The target is the bacterial molybdopterin synthase sulfur carrier subunit.

Target sequence: MPVVYIPALMRDLTGGAERVEVEGATLRQVVNNLDARFPGAKARLCQEDRIRPGVAVAVDGEITRMGMLQAVRPDSEVHFVPAVSGGC

Starting binder sequence: SRLIWRLFEPILAILKRLALFVSEDDPEWEDFERVYLKVIDYLQYLERKYANSGDSRAIRRDFRRFKRDIIREIRRLRRIIGAMLRRKAQ

Predicted structure:
Amino acid sequence: MPVVYIPALMRDLTGGAERVEVEGATLRQVVNNLDARFPGAKARLCQEDRIRPGVAVAVDGEITRMGMLQAVRPDSEVHFVPAVSGGC
Amino acid sequence: SRLIWRLFEPILAILKRLALFVSEDDPEWEDFERVYLKVIDYLQYLERKYANSGDSRAIRRDFRRFKRDIIREIRRLRRIIGAMLRRKAQ
């Protein structure tokens, strides 16, 4: 089951949990299932069914360019982080 | 299940590369999305079908039949994206 690392911007919704296991083979499925478990999570991460401009998504240590279509394996780790320009 | 993901990795890699040339704001993104989700949906179908089976021969047989069809759809997708790129270059 994929593991989602919960960013600070939504830890109030998960009761402080820093990671949760959520089913899905795409980022959209993972986000939708996360929202079903923690109402409001999708609104924090997405706008109009797309990842918000200020949020970056890393799947297995790689920032995705696929948006909500990004494939997610059963052993994947998903991180939502602030999108910053010029970082190294 | 790891065999299934391993079989699909090359197809997903091709689609990931095609995604470099099309964005969510392009009308052609709808065609890209449809092909990509068809691949994911079939992958998930195979995971369900063989959830309690180690039958690698049957998995590979089903995958080969799907691959034959999906390669044709990927070729069509390349033509759609190519036409889009030529139109934008005008």

All structures and outcomes described here are computed predictions, and none has been measured.

## Design 1

The starting binder, the first parent, receives A to I at position 19, where the helix 1 alanine grazes target M66. The design ranks far lower and is dropped. No reliable binding pose is predicted, suggesting too little room for a branched side chain.

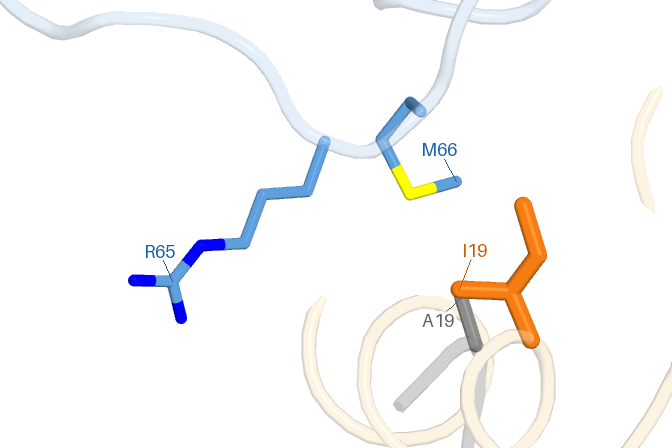
A to I at position 19, with the old side chain in gray, the new one in orange, and target R65 and M66 in blue. Throughout, dashed lines are the polar contacts of just the one model drawn; the description keeps to bonds found in a majority of the models.

## Design 2

In helix 2, I to V at position 40 shortens a side chain that rests against target T26. This ranks far worse than the parent, and isoleucine stays. The complex becomes uncertain, perhaps because valine cannot reach far enough to maintain the packing.

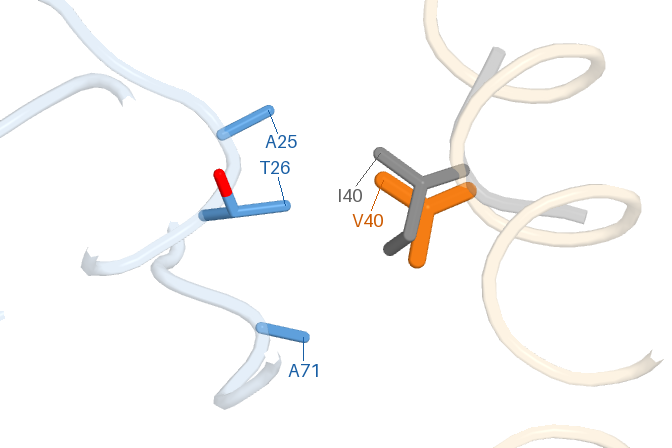
I to V at position 40, with target A25, T26 and A71.

## Design 3

The substitution E to K at position 24 reverses the charge of a loop residue in marginal contact with target R50. The ranking hardly moves, and the parent is retained. Lysine brings a positive charge near R50, which a mobile loop may be able to accommodate.

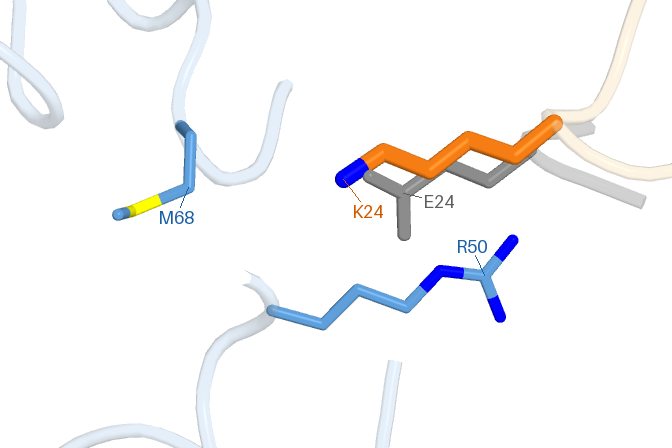
E to K at position 24, with target R50 and M68.

## Design 4

Binder Y36, in helix 2, lies against target M66 and L69 and hydrogen-bonds to the backbone of target A71. With Y to F at position 36, the design ranks higher and becomes the parent. The ring keeps both packing partners, although the hydrogen bond disappears and binder W5 loses contact with A71. The hydroxyl may not have repaid the cost of shedding water beside this nonpolar patch.

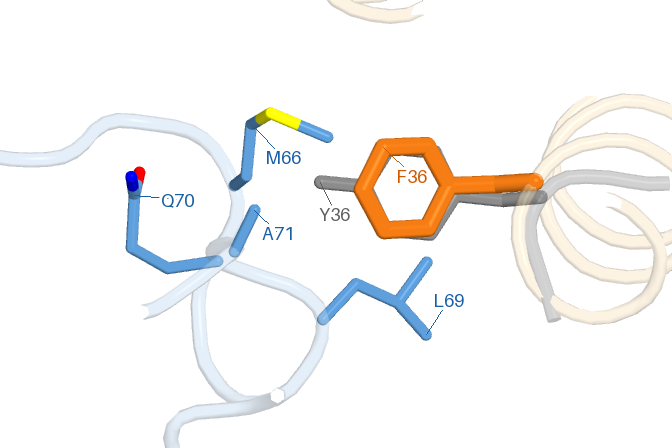
Y to F at position 36, with target M66, L69, Q70 and A71.

## Design 5

One helical turn away, F to V at position 32 replaces another ring that covers target M66 and L69. The result ranks lower and is not kept. Valine makes no lasting target contact, though binder F36 now reaches target A71. The smaller side chain probably leaves the hydrophobic patch partly uncovered.

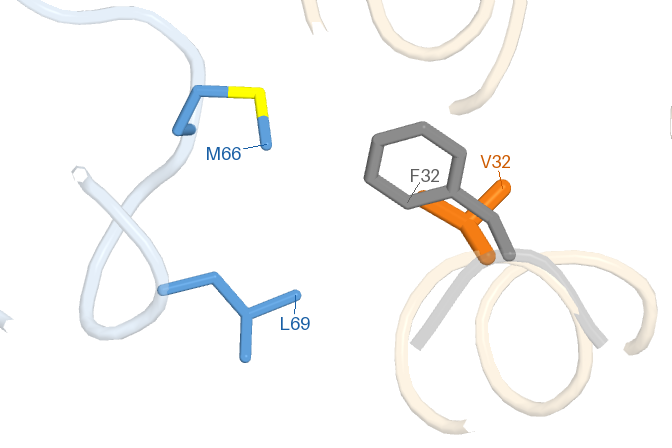
F to V at position 32, with target M66 and L69.

## Design 6

In helix 1, E to D at position 9 shortens an acidic residue that has no consistent partner on the target. This design ranks better and is carried forward. Aspartate forms a salt bridge with target R73, plausibly because the shorter chain holds its carboxylate in a more suitable place.

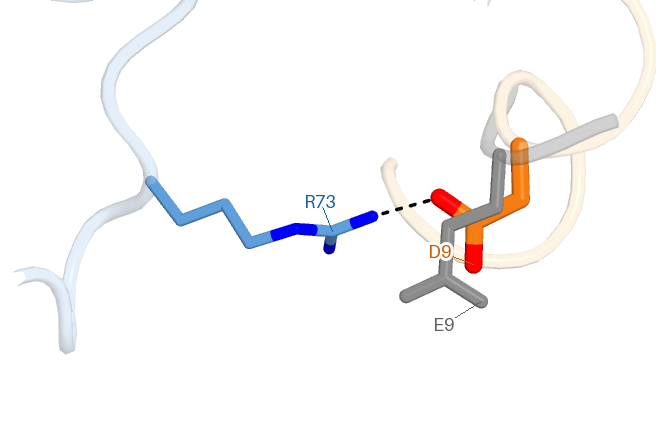
E to D at position 9, with target R73.

## Design 7

The substitution I to M at position 71 alters a helix 3 residue of the binder with no stable target contact. It ranks about level with the parent, which stays. Methionine does not engage the target either, consistent with a conservative exchange outside the interface.

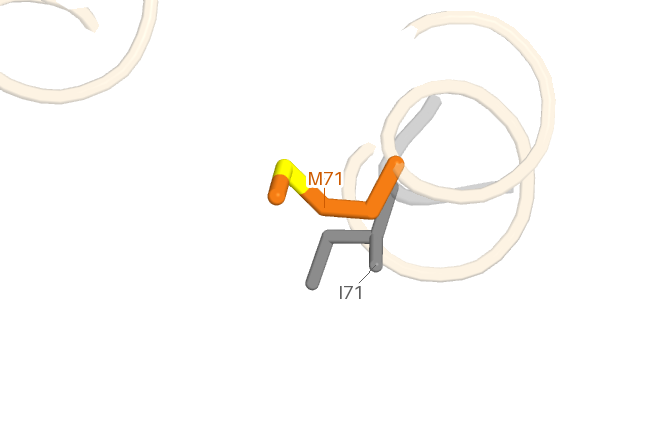
I to M at position 71, with no target residue near enough to show.

## Design 8

Binder W5, early in helix 1, nestles against target V72, R73 and P74. Changing W to M at position 5 gives a design that ranks far lower and is discarded. The binder can no longer be placed with confidence. A thin, flexible chain probably cannot replace the broad face of the indole ring.

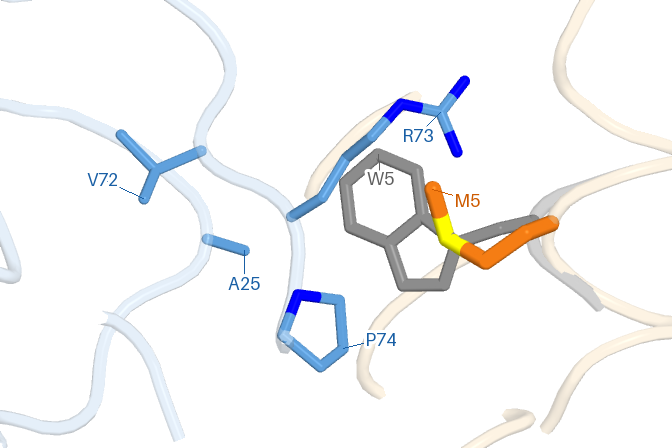
W to M at position 5, overlaid on the parent's pose, with target A25, V72, R73 and P74.

## Design 9

Here A to Q at position 19 lengthens a residue that, in the current parent, sits against target M66. The design ranks worse, so alanine remains. Glutamine contacts target R65 and M66 and hydrogen-bonds to the R65 backbone. These added contacts do not explain the decline, though fitting a larger polar group into a tight space may carry a cost.

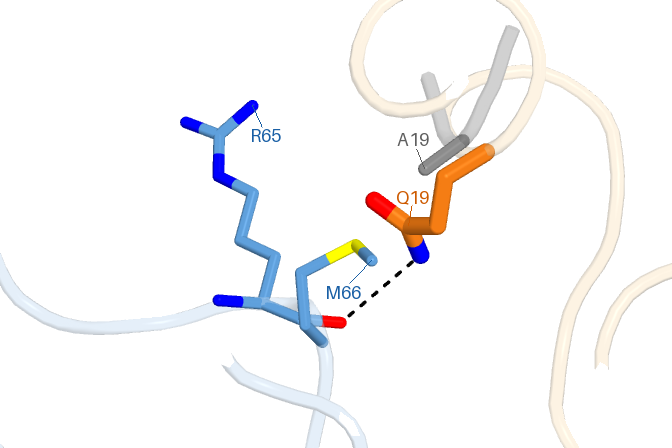
A to Q at position 19, with target R65 and M66.

## Design 10

In helix 1, K to L at position 16 puts a nonpolar residue in place of the lysine that forms a salt bridge with target E62. It ranks much lower and is set aside. No dependable pose emerges, suggesting that the charge pair helps hold this helix on the target.

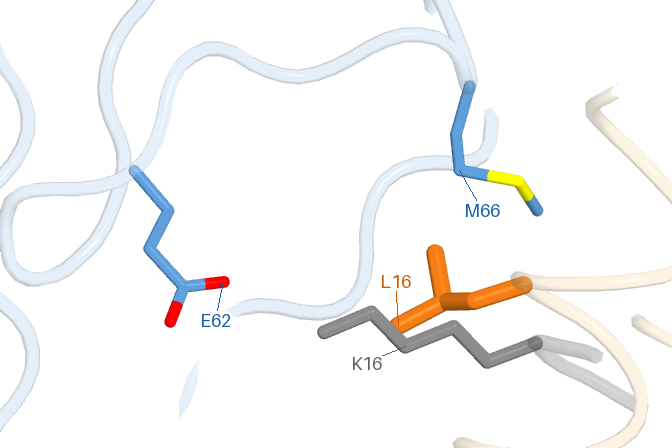
K to L at position 16, with target E62 and M66.

## Design 11

The substitution A to D at position 19 introduces a charge where alanine meets target M66. The parent ranks far higher than this variant and is kept. The modelled complex is unreliable, possibly because a carboxylate is poorly solvated against methionine. Aspartate also favors helices less than alanine does.

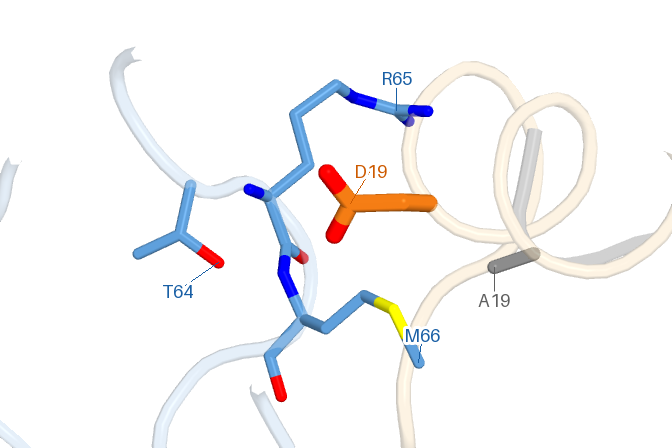
A to D at position 19, overlaid on the parent's pose, with target T64, R65 and M66.

## Design 12

Binder L15, in helix 1, has no persistent contact with the target. With L to F at position 15, the design ranks higher and takes over as parent. Phenylalanine only brushes target M66, which hardly accounts for the gain. The ring may fill space at the edge of the patch or steady the binder's own packing.

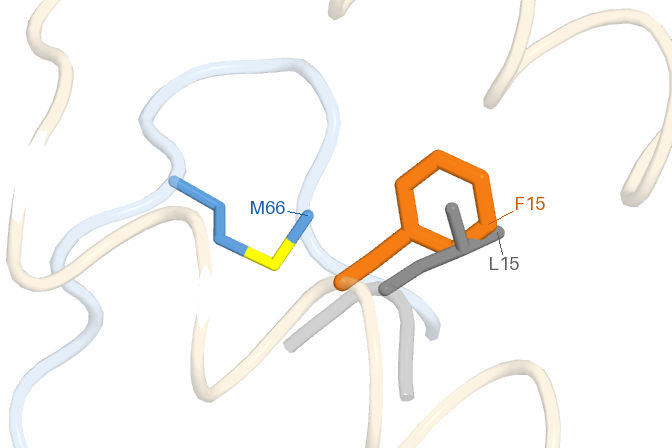
L to F at position 15, with target M66.

## Design 13

Next, W to E at position 5 exchanges the ring lying on target V72, R73 and P74 for an acid. This ranks far worse, and tryptophan is retained. The prediction yields no trustworthy pose. Any attraction to R73 seems unable to replace the ring's packing, in line with the methionine result.

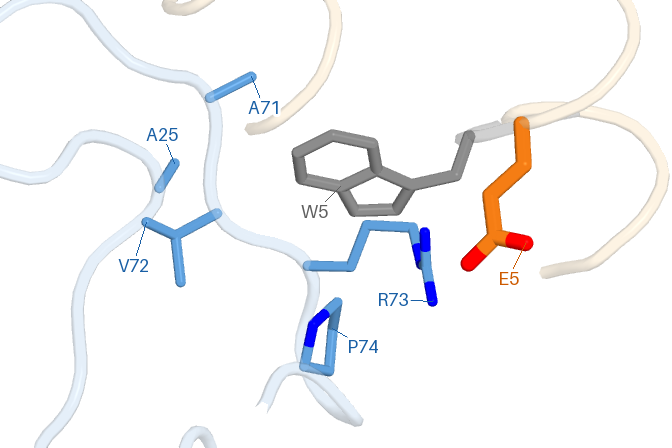
W to E at position 5, with target A25, A71, V72, R73 and P74.

## Design 14

Late in helix 1, L to Q at position 20 replaces a leucine that leans on target R65. The ranking is essentially unchanged, and the substitution is not adopted. Glutamine makes only glancing contact with R65, so close packing here appears to contribute little.

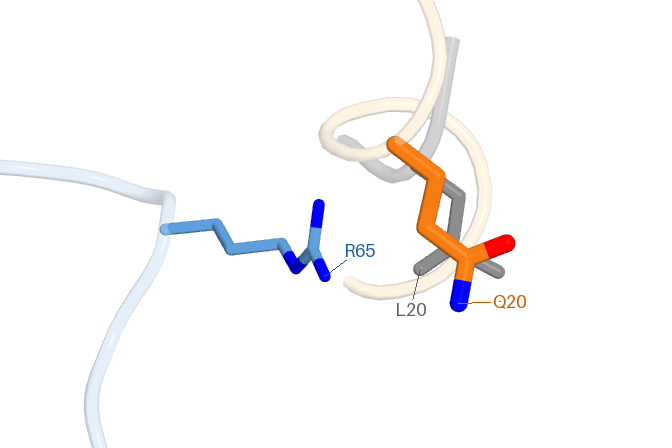
L to Q at position 20, with target R65.

## Design 15

The substitution I to F at position 40 enlarges the side chain facing target T26. The design ranks much worse and is dropped. The ring contacts target A25, T26 and A71, and binder A19 reaches target R65. However, binder W5 separates from target V72 and P74, and binder E33 loses its salt bridge with target R28. The extra bulk probably shifts the binder at the expense of contacts elsewhere.

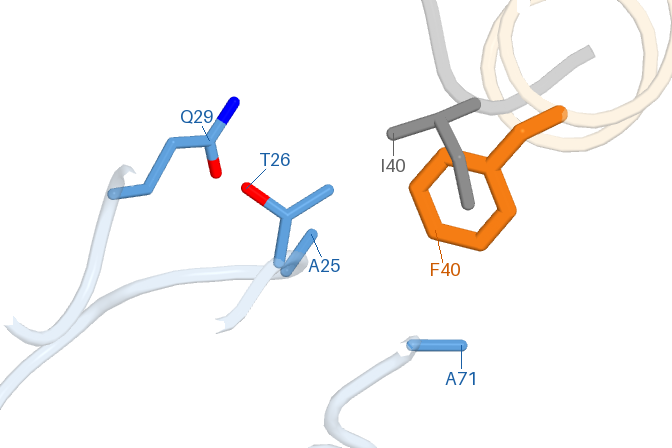
I to F at position 40, with target A25, T26, Q29 and A71.

## Design 16

In the loop, E to Q at position 24 neutralizes a glutamate that now rests against target R50. Design and parent rank about equally, and the parent stands. Glutamine keeps the contact. Together with the lysine result, this suggests that charge matters little here.

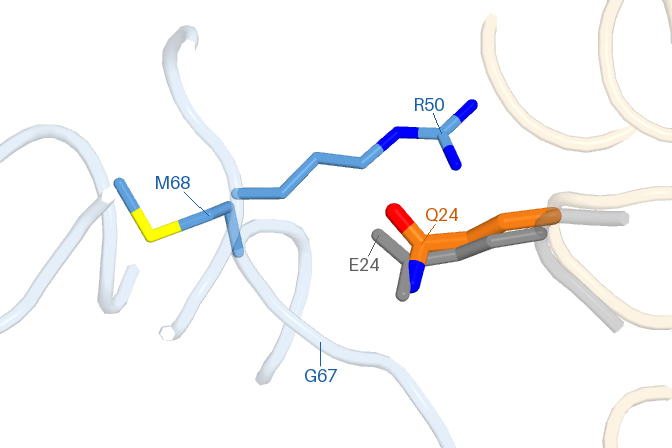
E to Q at position 24, with target R50, G67 and M68.

## Final design

Design 12 is the best overall and ranks far higher than the start. It combines E to D at position 9, L to F at position 15 and Y to F at position 36, and its interface is predicted with confidence.

Final binder sequence: SRLIWRLFDPILAIFKRLALFVSEDDPEWEDFERVFLKVIDYLQYLERKYANSGDSRAIRRDFRRFKRDIIREIRRLRRIIGAMLRRKAQ

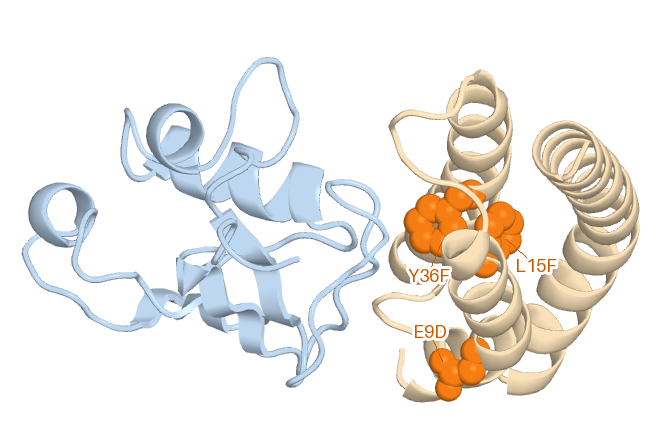
The final complex, with the target in pale blue, the binder in pale orange, and side chains that differ from the start as orange spheres.

## What the predictions favor

The predictions favor aromatic cover for target M66 and L69. Binder F32 ranks above valine and F36 above tyrosine, while nearby F15 ranks above leucine. Binder W29 and L37 also meet this patch but are untested. Along helix 1, the preferred residues are tryptophan at position 5 against target V72, R73 and P74, aspartate at 9 paired with target R73, and lysine at 16 paired with target E62. Further untested polar contacts link binder D25, E33 and Q44 to target R50, R28 and Q29, respectively.

Fit appears strict at binder position 19, where alanine outranks every larger residue tried, and at 40, where isoleucine far outranks both a smaller and a larger one. Binder positions 20, 24 and 71 tolerate the substitutions tried, without benefit. For predicted binding, the changes to avoid are removing the rings at 5 or 32, losing the positive charge at 16, enlarging 19 and resizing 40.